Scientist: A lone phenylalanine sits among the arginines of this helical site on the target, a Complex 1 LYR protein domain-containing protein from green plants.

The target sequence is: MSAAVEARALLRAFLRQGRRFPNYNIREYIRRRAKEGFHEAASVTDPAAVAALLQSGRQELEVVKRQSLVYQLYGRKVKNVLELDLAVQHGASA

The starting minibinder is: SEEEEDARLLAKLMDAILPNIVLEVMENEGKSAEEIAESIYSSPLFIKELLEDIEEDEELAANKERVMRLFYSPEGREAIYEKIRRN

Predicted complex (target, then binder):
Amino acid sequence: MSAAVEARALLRAFLRQGRRFPNYNIREYIRRRAKEGFHEAASVTDPAAVAALLQSGRQELEVVKRQSLVYQLYGRKVKNVLELDLAVQHGASA
Amino acid sequence: SEEEEDARLLAKLMDAILPNIVLEVMENEGKSAEEIAESIYSSPLFIKELLEDIEEDEELAANKERVMRLFYSPEGREAIYEKIRRN
């Protein structure tokens, strides 16, 4: 699978996971985060850097998947934790 | 009525494929909504992902032929255009 094809698939998966959250602010955070990731990756041409971004994206997707599952099982408690976790991850990578 | 059910199914479809539309908007930054809509309707990848999303939703899957007809209908095209404009 080419890096571009995988990047699109990761972004699609990320956005789809965002839809599993009923809270508007969480959904918009995930959408905004996806747009930021897309623009950051668009400026990268070095293959090693692209591979690192893809790996970071895979890890981030797994975090979102776990938080989405916990949210669906436990409801309101998870939404505040998820917002903090995503904000910390986003801020650390800036 | 059939028209009310069509509108409801179409709205459900738009909600299900919104991530795919957002991706098209991001990948076609700077293009008009009309250009992005044409890209969507001519994209084998978009159609593949559309079909995947239809199959994941029980109601959409149960009405797959009708839903695909709605996607290609004038109402479906207008709905796609509006989602592009708002995202």

Colleague: Every structure and binding effect here is computed, not measured. Each round changes the template, meaning the best design so far.

Scientist: Could A16->M with E56->P give the binder a tighter hold?

Colleague: No, the predicted hold is looser. M16, in helix 1, only grazes target R19, while P56 gives up a salt bridge to target R16. Proline may also disturb helix 3.

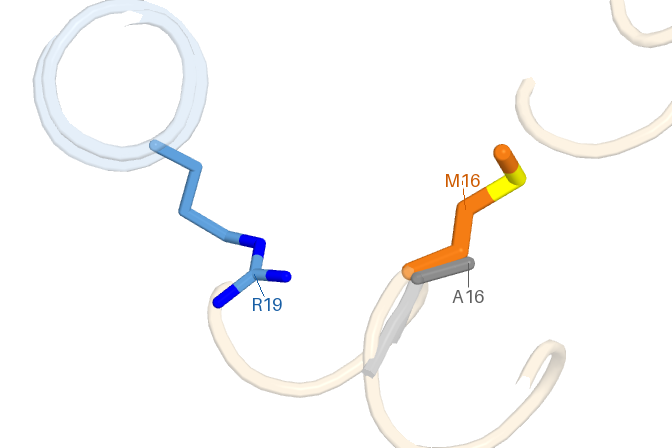
A16->M near target R19, with the old side chain gray, the new one orange and target residues blue. Here and below, any dashes link polar atoms that lie close in one sampled model; some don't hold up in repeat predictions, and the text doesn't count them.

Scientist: True or false: A16->Q with P19->F boosts affinity.

Colleague: False; predicted affinity falls sharply. The binder's P19, in helix 1, nestles against target L15, R16 and R19, whereas the variant has no reliable placement. Phenylalanine may be too bulky, though the two changes aren't separated.

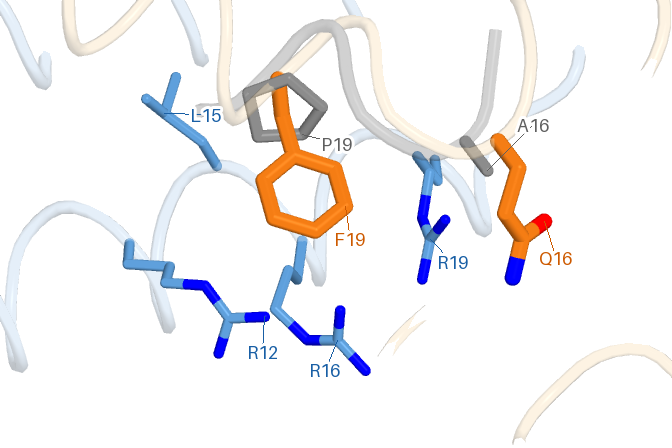
P19->F and A16->Q with target R12, L15, R16 and R19.

Scientist: Is the variant with A16->L and R86->K a stronger binder?

Colleague: No, it is modelled as weaker. Neither position 16 nor position 86, in helix 5, touches the target consistently before or after, so contacts don't explain it.

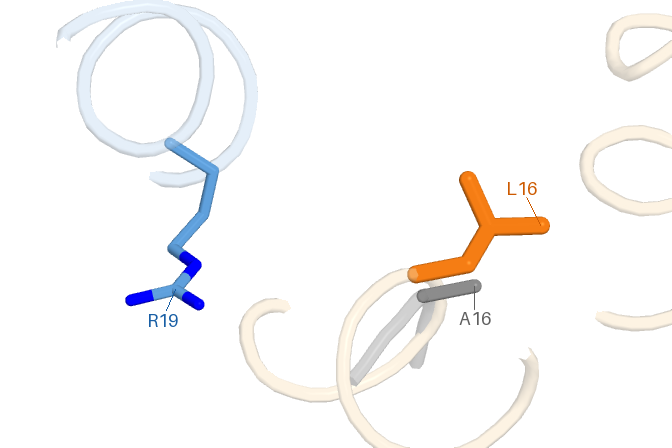
A16->L near target R19.

Scientist: Could N20->R with D53->E tighten the hold?

Colleague: No, the computed hold loosens. E53, in helix 3, keeps the bridges to target R12 and R16. But position 20, in helix 1, trades a hydrogen bond to target R12 for a positive charge near target R8, suggesting repulsion. Other helix 1 contacts with target R8, L15 and R19 also disappear.

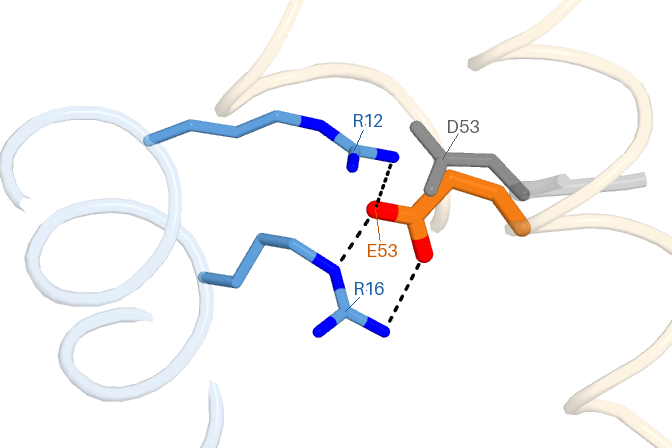
D53->E with target R12 and R16.

Scientist: True or false: L45->E raises affinity.

Colleague: False; expected affinity goes down. L45, in helix 3, rests against target R8. Glutamate only brushes that arginine and forms no salt bridge, so it may bring a charge with nothing to pair it.

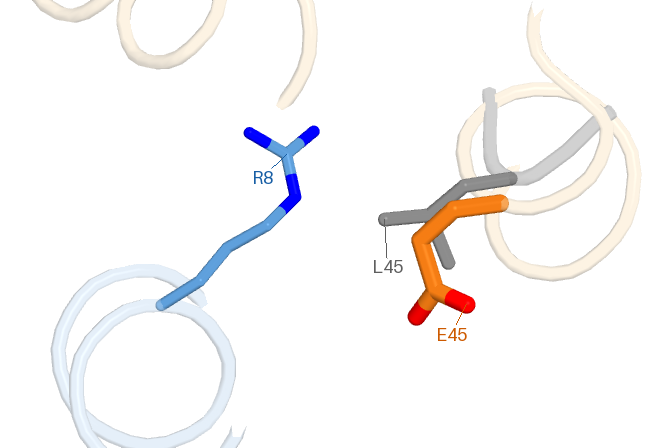
L45->E beside target R8.

Scientist: Does A16->L with E49->D make a stronger binder?

Colleague: No, a weaker one is predicted. L16 again finds no lasting contact. D49, in helix 3, retains glutamate's contacts with target R8 and R12 and adds a bridge to the latter, which leaves the loss unexplained.

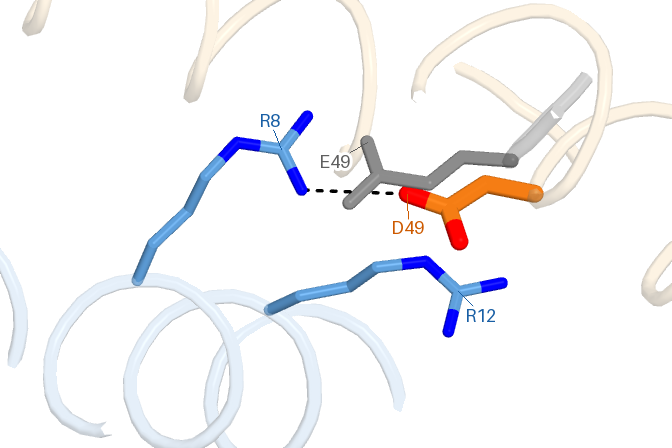
E49->D with target R8 and R12.

Scientist: Could V22->I with M26->L give a tighter hold?

Colleague: Yes, the modelled hold is tighter, and both helix 1 changes enter the template. I22 keeps valine's contact with target L15 and also reaches target R31. L26 lies against target K35 and F38, as methionine does, and binder E29 gains a hydrogen bond to target H39. The pair probably fits this surface more snugly, but neither earns the credit alone.

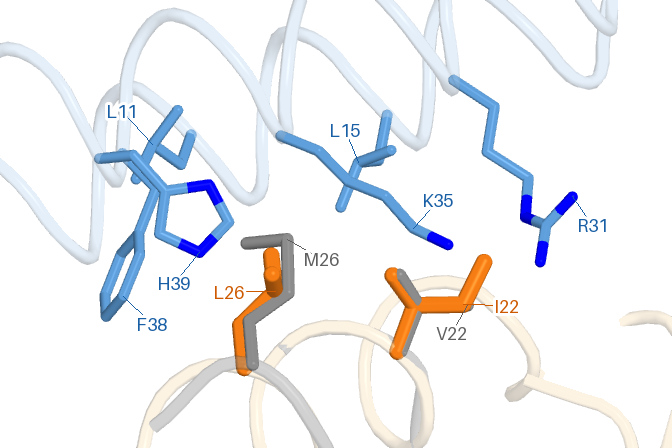
M26->L and V22->I with target L11, L15, R31, K35, F38 and H39.

Scientist: True or false: E52->H boosts affinity.

Colleague: False; predicted affinity stays about level, so the template keeps E52. This helix 3 position loses its bridge to target R12, and histidine merely skims target R16. Binder E49 switches its bridge from target R8 to R16, perhaps offsetting this and other lost contacts.

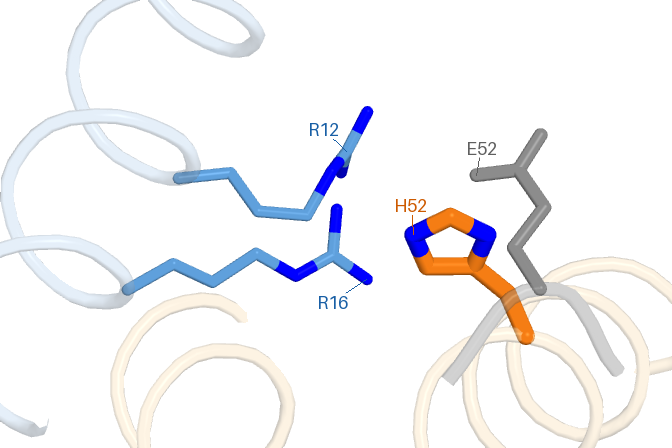
E52->H with target R12 and R16.

Scientist: Is the variant with E24->W and E52->D stronger?

Colleague: No, it is expected to bind about as well, and the template stands. Position 24, in helix 1, loses its bridge to target R8, and position 52 its bridge to target R12. Both seem dispensable, perhaps because other binder acids serve those arginines.

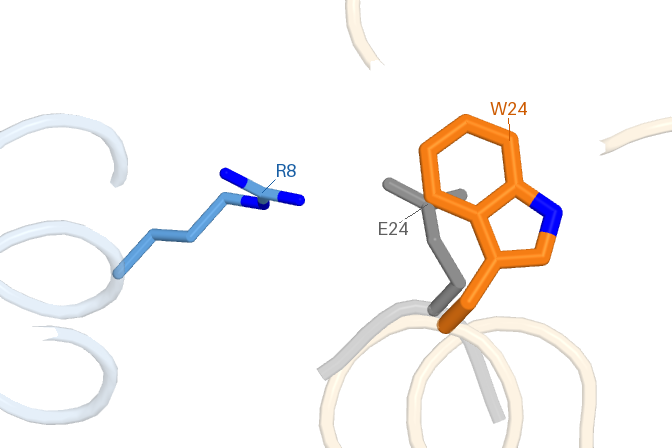
E24->W beside target R8.

Scientist: Could E27->M tighten the hold?

Colleague: No, a looser hold is predicted. E27, in helix 1, touches target F38 and bridges to target R8. Methionine touches both but cannot pair charges, which probably matters here. Binder L23 also loses contact with target L15, and binder E29 its hydrogen bond to target H39.

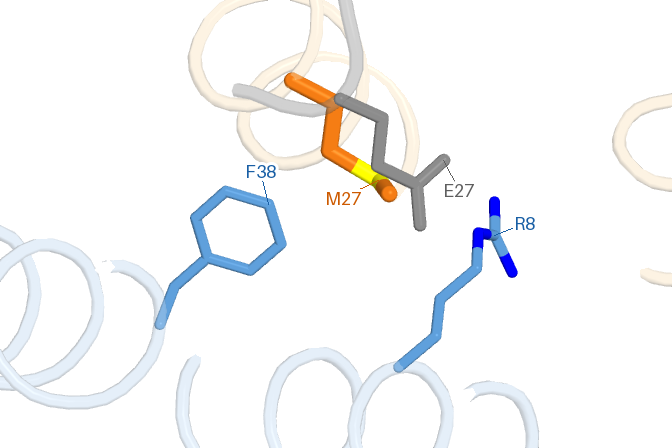
E27->M with target R8 and F38.

Scientist: True or false: N20->D with D53->R increases affinity.

Colleague: False; computed affinity drops steeply, and no dependable bound arrangement emerges. In the template, N20 hydrogen-bonds to target R12, and D53 bridges target R12 and R16. An arginine at 53 would plausibly repel both.

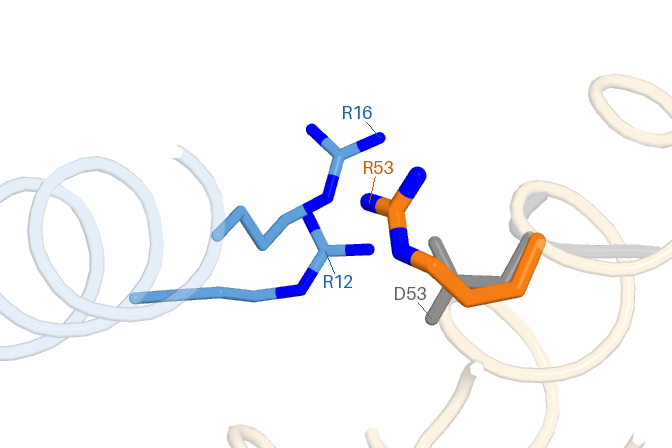
D53->R with target R12 and R16, the variant overlaid on the earlier design's pose.

Scientist: Is the N87->E variant a stronger binder?

Colleague: No, predicted binding is similar, so N87 stays. This terminal loop residue exchanges a hydrogen bond to target R31 for bridges to target R31 and K35. Charge pairs at a potentially mobile chain end may be worth little.

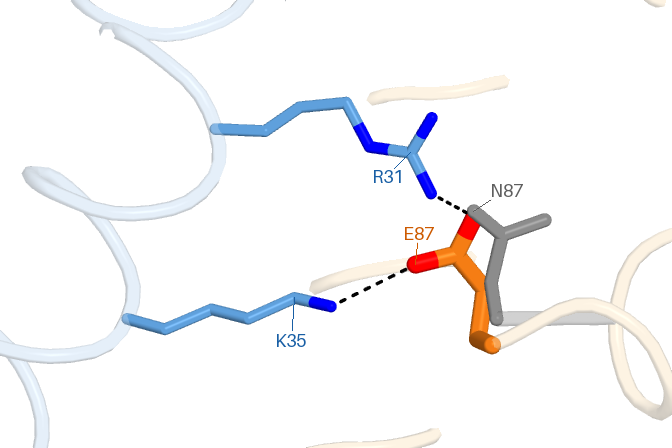
N87->E with target R31 and K35.

Scientist: Could N20->D alone give a tighter hold?

Colleague: Yes, the computed hold tightens, and D20 joins the template. The hydrogen bond to target R12 becomes a salt bridge, although binder E24 loses its bridge to target R8. Aspartate adds complementary charge at nearly the same size. This also points to D53->R as the problem in the earlier pairing.

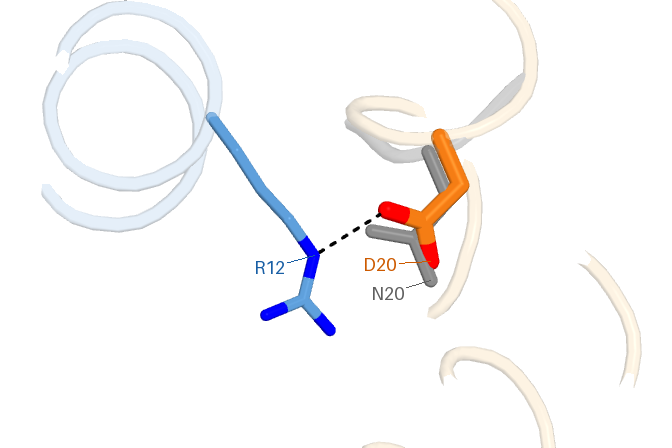
N20->D beside target R12.

Scientist: True or false: D15->R with L26->Y boosts affinity.

Colleague: False; modelled affinity declines. Position 15, in helix 1, loses its bridge to target R19. Y26 hydrogen-bonds to the backbone of target R31 and still meets target K35, but leaves target F38. Either the reversed charge or the larger ring could be responsible.

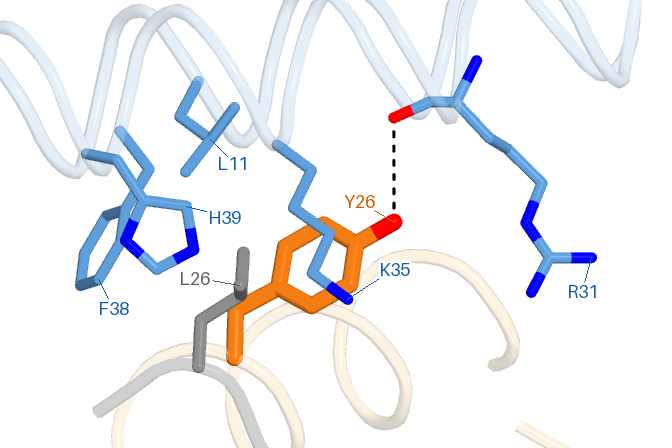
L26->Y with target L11, R31, K35, F38 and H39.

Scientist: Does L23->D with E29->N make a stronger binder?

Colleague: No, it is predicted to be far weaker. L23, in helix 1, sits among target R8, L11, R12 and L15. The variant docks differently, with D23 bridging target R19 and R31, and loop residue 29 losing target H39. Putting a charge in that greasy seat likely displaces the binder, though both changes may contribute.

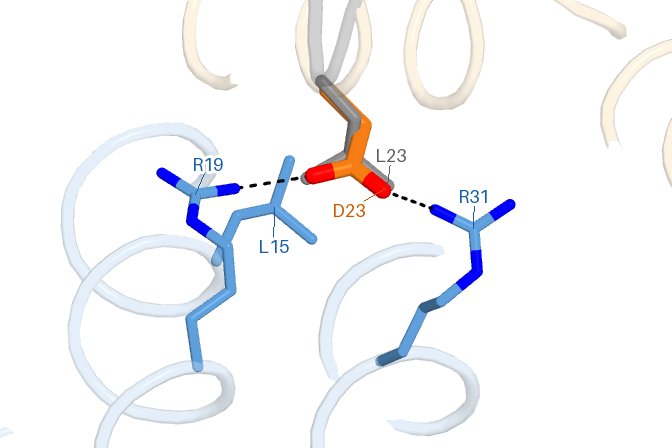
L23->D with target L15, R19 and R31, the old binder overlaid on the new pose.

Scientist: Could D15->E with L45->G tighten the hold?

Colleague: Yes, the predicted hold is tighter, and the template takes both. E15 only grazes target R19 instead of bridging it, and G45 gives up contact with target R8. Binder A16 gains a backbone hydrogen bond to target R19, but the contacts don't fully explain the gain or say which change supplies it.

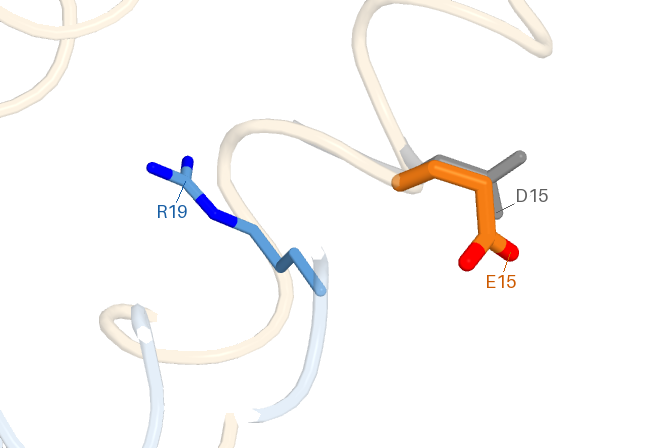
D15->E beside target R19.

Scientist: True or false: D20->M with E52->D raises affinity.

Colleague: False; expected affinity plunges, and the variant cannot be placed with confidence. Both template residues bridge to target R12. Since E52->D is tolerated alongside E24->W, replacing D20 is the likelier cause.

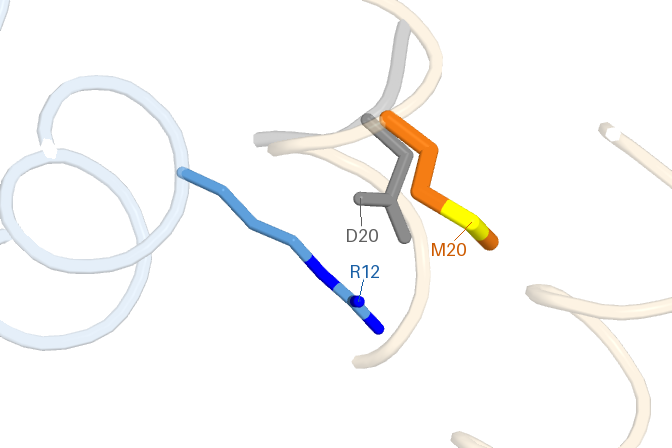
D20->M beside target R12.

Scientist: Which design comes out best?

Colleague: The one carrying D15->E, N20->D, V22->I, M26->L and L45->G. It is predicted to bind far better than the start, with a confidently modelled interface.

Its sequence is: SEEEEDARLLAKLMEAILPDIILEVLENEGKSAEEIAESIYSSPGFIKELLEDIEEDEELAANKERVMRLFYSPEGREAIYEKIRRN

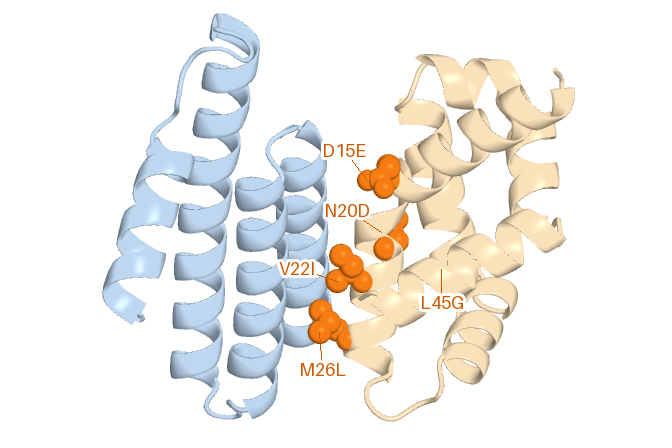
The final complex, with the target pale blue, the binder pale orange and side chains that differ from the start as orange spheres.

Scientist: So what does this target want from a binder?

Colleague: The predictions favor a nonpolar strip on helix 1 flanked by acids. Binder P19, I22, L23 and L26 cover target L11, L15 and F38 and lean on the long basic side chains around them. Among the acids, binder D20 pairs with target R12 and binder E27 with target R8, while E49, D53 and E56 on helix 3 together engage target R8, R12, R16 and R19. Binder E29 adds a hydrogen bond to target H39, and binder positions 24, 52 and 87 look more forgiving.

The predictions argue against removing the charge at binder position 27 or adding an acid at 45. On the less certain evidence of paired changes, they also disfavor arginine at 15, 20 or 53, methionine at 20, a charge at 23, aromatic rings at 19 or 26, larger residues at 16 and proline at 56. Even on this positive surface, an acid seems to help only where it fits, and an extra salt bridge does not guarantee better predicted binding.